# Fitting a helical minibinder to a methyl-accepting transducer domain

A phenylalanine, surrounded by alanines, glycines and a tyrosine, marks one end of a long, mostly helical site on a methyl-accepting transducer domain-containing protein from Clostridiaceae. A 72-residue minibinder lays two helices along this site. Every structure and outcome here comes from a predictive model, with no laboratory measurement behind it.

Target sequence: MRQEKLEQIIESIKITNGLVTKEMGMSVFDLDGTVIYVSQPSSVPGDIKVGYKHEDKNNAIFKVMATGKPMYSEIPKELFGIAMEGNVVPVYDEGKIVGCIASAVAKSEEAEFKKKNKVIEEIHQSINKLEDSVSGVYGVVESIKKNTSSIKMLALNASIEAARAGEYGRGFTIVAHEMGKLSQMSSESVEGINETLNDITKSIRETTELIKKI

Starting binder: MEKSEGQKEGFDVIRNMALAFLEEQLELMKELAKKIKKIGGSSPEFAEKAEKQVKKLEELIERLKEWEKRNS

Modelled complex:
Amino acid sequence: MRQEKLEQIIESIKITNGLVTKEMGMSVFDLDGTVIYVSQPSSVPGDIKVGYKHEDKNNAIFKVMATGKPMYSEIPKELFGIAMEGNVVPVYDEGKIVGCIASAVAKSEEAEFKKKNKVIEEIHQSINKLEDSVSGVYGVVESIKKNTSSIKMLALNASIEAARAGEYGRGFTIVAHEMGKLSQMSSESVEGINETLNDITKSIRETTELIKKI
Amino acid sequence: MEKSEGQKEGFDVIRNMALAFLEEQLELMKELAKKIKKIGGSSPEFAEKAEKQVKKLEELIERLKEWEKRNS
């Protein structure tokens, strides 16, 4: 019977889907235009469900079942968000058409274009986050520079007051010298960090320019 | 007001300013080390410089606090 043949076809499709990694959507229809099987990979968008009954007689499935002639269709991206290619073929049992099989694949150029654009967007977002992080480090470095200048001035004032205080200021002279050494070390560390931040900023600009060429 | 209190007040001002600036420097260096680790992940020299400064600041702050105890 026609139902048994369609069920055999469906079992064959299930076996084939287990063997291949090709991203192809497949549907099986009975004579009434009812979907009796669907296999829909993530690369082939659509909302076709088992049990849905097509009623538009201009649909390719009805033309194929009426004529027995396979049909190729281009599916415009307006329907499902991506351009696809479809094929519909009749299913015969004992010389009689009992249903049809439809397939759909994303057009490879369109799928690759969408994938490329998503990757480019993610790269831009990552660059923006990196720029924000570098800007934050520059801000802390600038605060350290300002505070270091204050520590340098305070070390000088502390040395002067310690000298004026004689014996009372002797212990404070040691603190003043250590503050001076600290400010010098801070200046050197900050200079080194600025150089590396400049290198990172340069790398960000080079990466941004490379992306514009894609 | 006695003259000797004027000299002590001057030292107290310098000491309090030194503690404030050194404590702020310590917190800024800790923040720097944290932000550098978040960016890099590939160059330990970055974070090592900031961490060395943190240790030196902690030592200097402790010395200044010990001086304060002697002169209280």

The binder's first helix runs from the target's F172 past I151 and I144 to S133, and its second returns along I193, L182 and E178. Each round mutates the working design, the best binder so far, and is compared with it.

## Round 1: R63M

The binder's R63, in the second helix, forms a salt bridge with the target's E178. With methionine there, computed binding goes up, and R63M enters the working design.

M63 only grazes the target's I174 and V175. Elsewhere, binder F46 gains contact with target G192 and I193, and binder Q53 hydrogen-bonds to the backbone of target M185. An uncharged side chain may let this helix settle more closely.

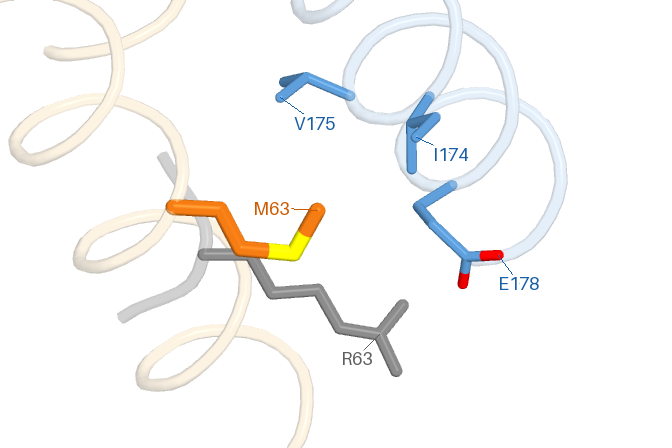
R63M beside target I174, V175 and E178, with the old side chain gray, the new one orange and target residues blue. Only one of the repeated predictions is pictured each time, with dashes for its possible hydrogen bonds; some don't hold up in repeat predictions, and the text doesn't count them.

## Round 2: D12H

Binder D12, in the first helix, has no lasting contact with the target. Histidine leaves computed binding about level and is not kept. It finds no partner either, which probably explains the indifference.

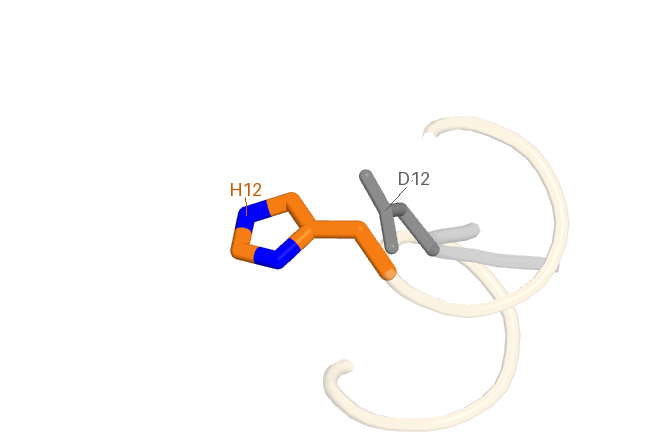
D12H, with no target residue close enough to draw.

## Round 3: F21W, L22Y, L28Q, K56F

Binder F21 lies against target N147, S150, I151 and L154, while L22 skims I151, M179 and L182. Binder L28 covers target S143 and I144, and K56 touches M185.

By the model, this variant is far less likely to bind, and it is discarded. No reliable arrangement of the complex emerges. Larger rings at 21 and 22 may crowd the interface, and glutamine may cover I144 poorly, but these effects cannot be separated.

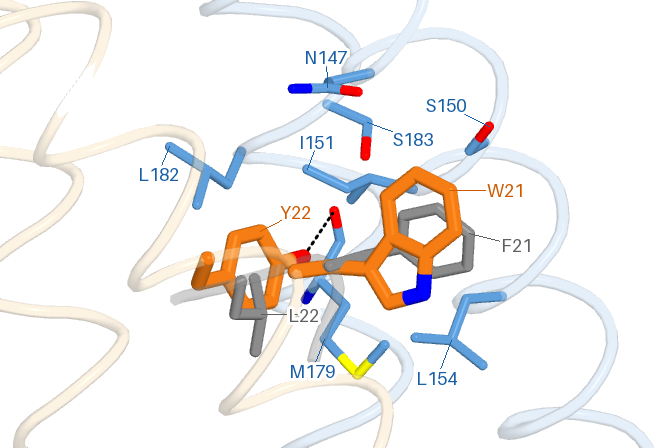
F21W and L22Y near target N147, I151, L154, M179 and L182.

## Round 4: K49Q

In the binder's second helix, K49 brushes target S189. Computed binding holds steady with glutamine, so lysine stays. Q49 makes the same faint contact, suggesting that the charge matters little, and distant binder K3 picks up target Y168.

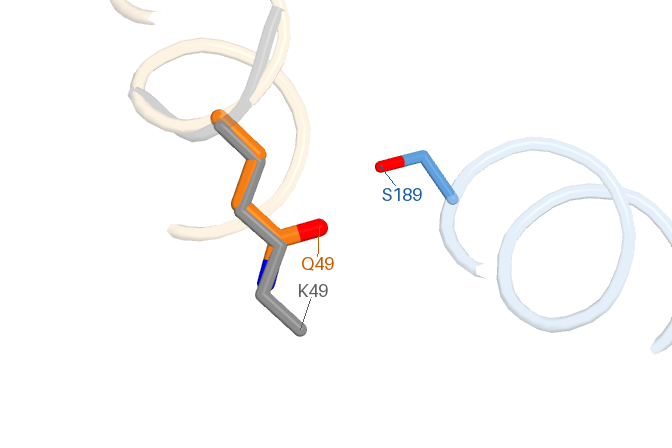
K49Q beside target S189.

## Round 5: F46Q

The ring of binder F46 rests on target G192, I193 and T196. The glutamine variant is about as likely to bind, by the model, and is set aside. Q46 retains only I193, so the ring's wider coverage appears dispensable.

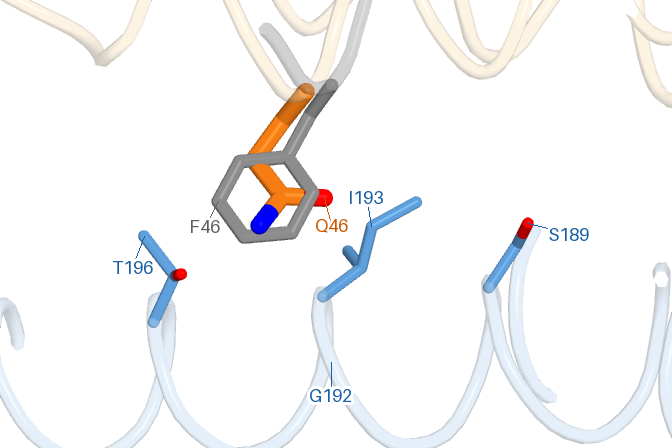
F46Q with target S189, G192, I193 and T196.

## Round 6: F11Y, M29Q, L57I, N71Y

Binder F11 sits among target E161, A162, Y168, G169 and F172. Binder M29 touches target I144 and S186, L57 meets L182, and N71 just reaches Y168.

Together the mutations make little difference to computed binding, and none is kept. Y11 stays by target F172, I57 still meets L182, and Y71 leans on Y168 and hydrogen-bonds to its backbone. However, Q29 makes weaker contact, and binder Q53 loses its hydrogen bond to target S189. Gains and losses may cancel.

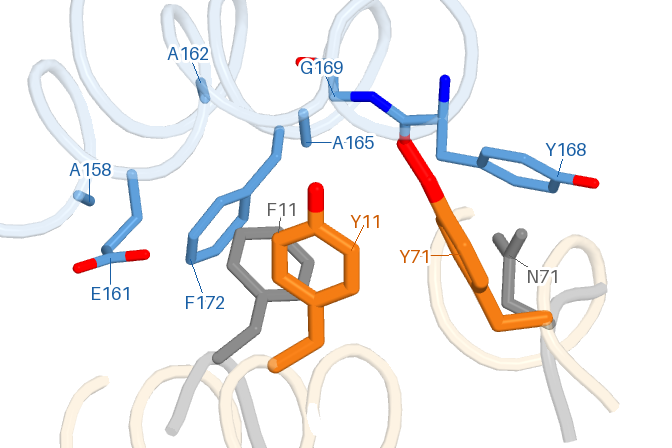
F11Y and N71Y around target E161, A165, Y168 and F172.

## Round 7: K8G, M17F, Q53L, L57F

Binder Q53 hydrogen-bonds to target S186, S189 and the backbone of M185. Binder K8 grazes target Y168, M17 touches L154, and L57 touches L182.

Computed binding goes down, and the working design stands. F17 and F57 keep their partners, G8 has none, and L53 touches M185 without hydrogen bonding. Binder Q25 also loses its bond to target S186. Leaving these serines unpaired is a plausible cost, although glycine could also destabilize the first helix.

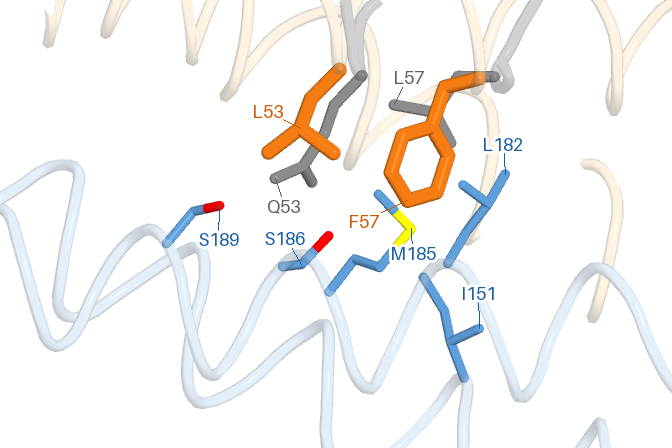
Q53L and L57F near target L182, M185, S186 and S189.

## Round 8: K56R

Binder K56 lies against target M185. Arginine brings no appreciable change in computed binding and is not adopted. R56 keeps that contact and forms a salt bridge with target E178, but it also approaches the positive K181, so repulsion may offset the attraction.

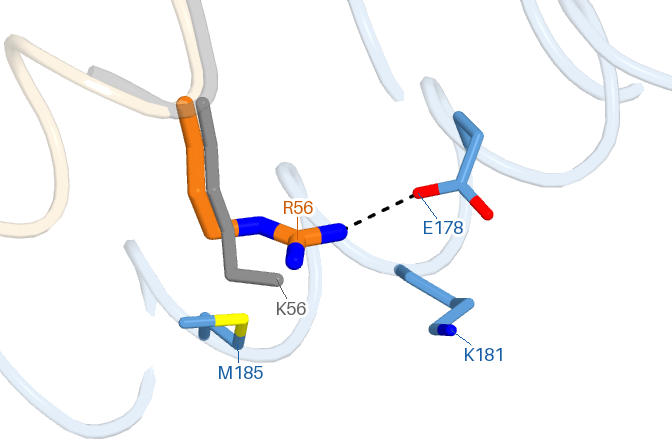
K56R with target E178, K181 and M185.

## Round 9: F21H

Binder F21 spans target N147, S150, I151 and L154, with a backbone hydrogen bond to N147. The model finds the histidine variant about equally likely to bind, and phenylalanine remains. H21 preserves the backbone bond, adds another to N147 and still covers the other residues. This partly polar patch seems to accept a polar ring.

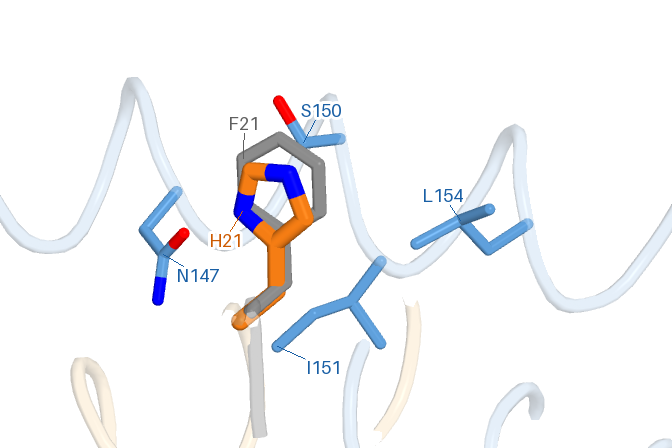
H21 from the F21H mutation against target N147, S150, I151 and L154.

## Round 10: K8H, I39N, F46T, N71W

Binder I39 contacts target S133, and F46 covers G192, I193 and T196. At the opposite end, binder K8 and N71 each brush target Y168.

The combination is less likely to bind, by the model, and is dropped. H8 has no stable contact, W71 only skims Y168, N39 grazes S133 and V137, and T46 keeps just I193. Binder L32 also loses target V140, and M29 loses S186. Since round 5 tolerated a similar loss at 46, the polar substitution at 39 is a reasonable but unproven suspect.

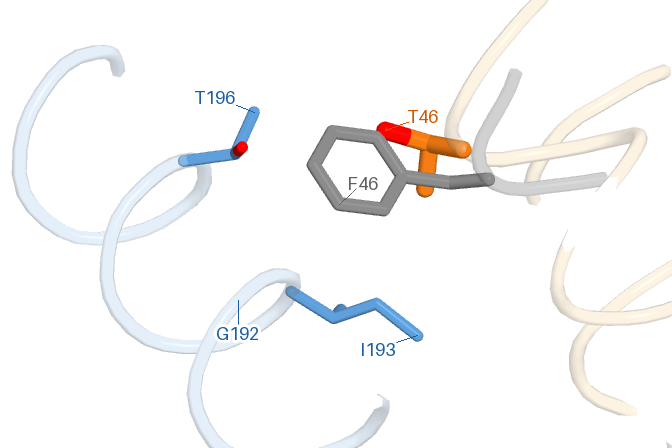
F46T beside target G192, I193 and T196.

## Round 11: F21L

Leucine now replaces the binder's F21 ring over target N147, S150, I151 and L154. Computed binding stays much the same, and the mutation is not retained. L21 keeps the backbone bond to N147 and touches the other residues, although binder Q25, M29 and L32 shed some contacts. Aromaticity appears unnecessary here.

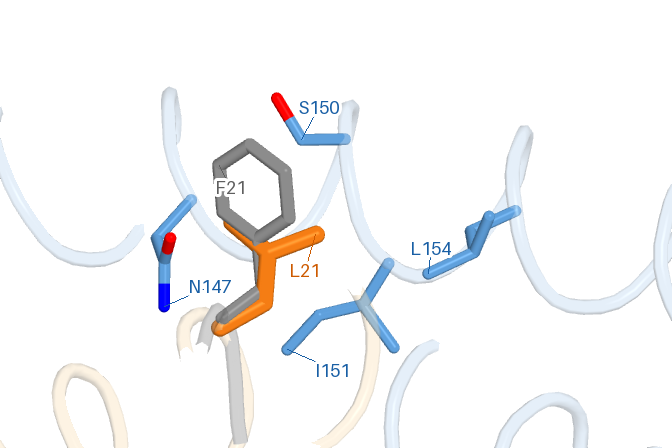
F21L against target N147, S150, I151 and L154.

## Round 12: F11R, M17Q, L28F, L64Y

Binder F11 and L64 both touch target F172, with L64 also meeting V175. Binder M17 rests on target L154, and L28 on S143 and I144.

Computed binding goes down sharply, and the variant is abandoned. The model cannot place it with confidence, so explanations are tentative. A charge at 11 and a bulky tyrosine at 64 could disrupt the nonpolar cluster around F172. Position 28 also changed in round 3, but is never tested alone.

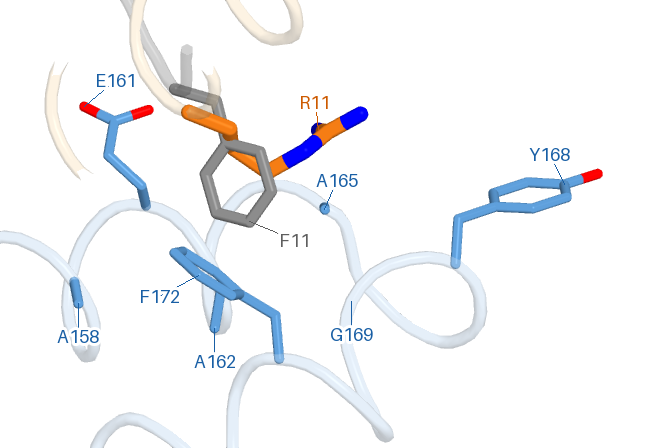
F11R near target E161, A162, Y168 and F172.

## Round 13: F46L

Binder F46, over target G192, I193 and T196, becomes leucine. By the model, binding is about as likely as before, and F46 stays. L46 holds I193 and T196, supporting the inference that this position needs no ring.

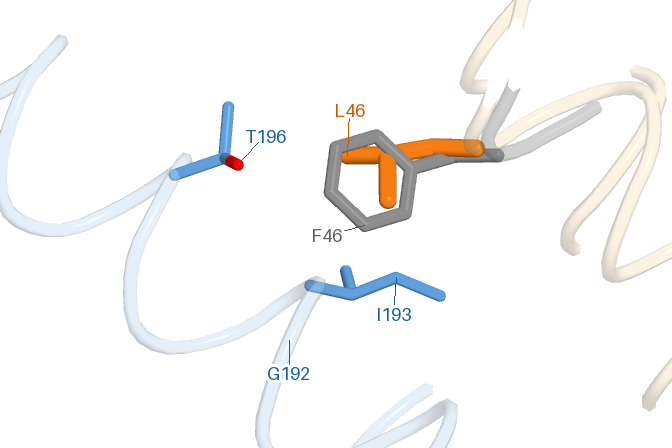
F46L with target G192, I193 and T196.

## Round 14: M17A

Binder M17 touches target L154. Shortening it to alanine leaves computed binding essentially unchanged, and the working design keeps methionine. A17 still reaches L154, so the longer side chain probably adds little.

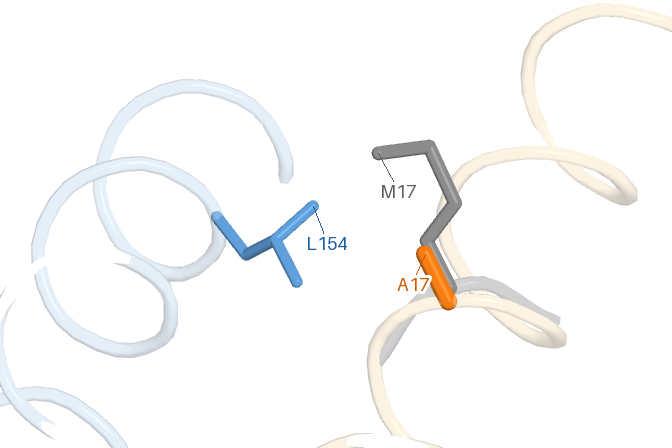
M17A beside target L154.

## Round 15: F11L, I36M, K56Y, N71H

Binder F11 occupies the patch around target F172, I36 touches I193, K56 touches M185, and N71 brushes Y168.

Computed binding goes up, and all four mutations join the working design. L11 keeps most of the old ring's partners. M36 reaches target V137, I193 and T196, while binder I39 gains L130 and I200. Y56 hydrogen-bonds to the side chain and backbone of target E178 and lies along L182 and M185, and H71 settles against Y168. Binder M29 loses target I144 and S186, and K35 loses G136. Broader nonpolar coverage may explain the gain, but no mutation can be credited individually.

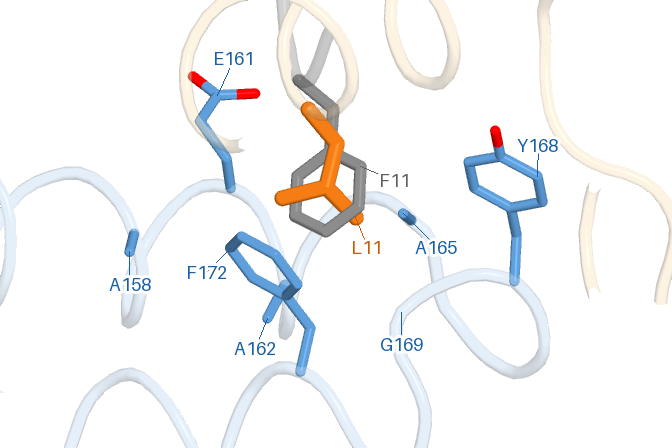
F11L among target E161, A162, Y168 and F172.

## The resulting design

The best design carries R63M from round 1 and F11L, I36M, K56Y and N71H from round 15. By the model, it is far more likely to bind than the starting binder, and its interface is predicted with confidence.

Final binder: MEKSEGQKEGLDVIRNMALAFLEEQLELMKELAKKMKKIGGSSPEFAEKAEKQVKYLEELIEMLKEWEKRHS

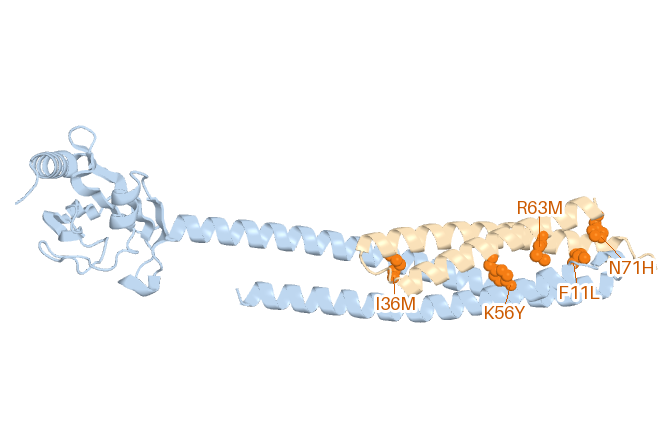
The whole final complex, with the target pale blue, the binder pale orange and side chains that differ from the start as orange spheres.

## What the target wants

The predictions favor an extended nonpolar face. Binder L11, I14, L64 and W67 surround target F172, while L28, L32, M36 and I39 follow the strip formed by I144, V140, V137 and L130. Binder L57 and L60 cover target L182. Between the ends, binder Q25 and Q53 hydrogen-bond to target N147, T148, S186 and S189. Several of these roles rest on modelled contacts alone.

Near target E178, the predictions favor methionine over arginine at binder position 63 and, within a combination, tyrosine at 56. Neither salt bridge to E178 shows an advantage. Binder positions 12, 17, 21, 46 and 49 tolerate the single substitutions tried.

The predictions argue against added bulk at binder positions 21, 22 and 64, a charge at 11, replacing L28, a polar residue at 39, and removing the amide at 53. Each of these cautions comes from combined mutations and remains provisional.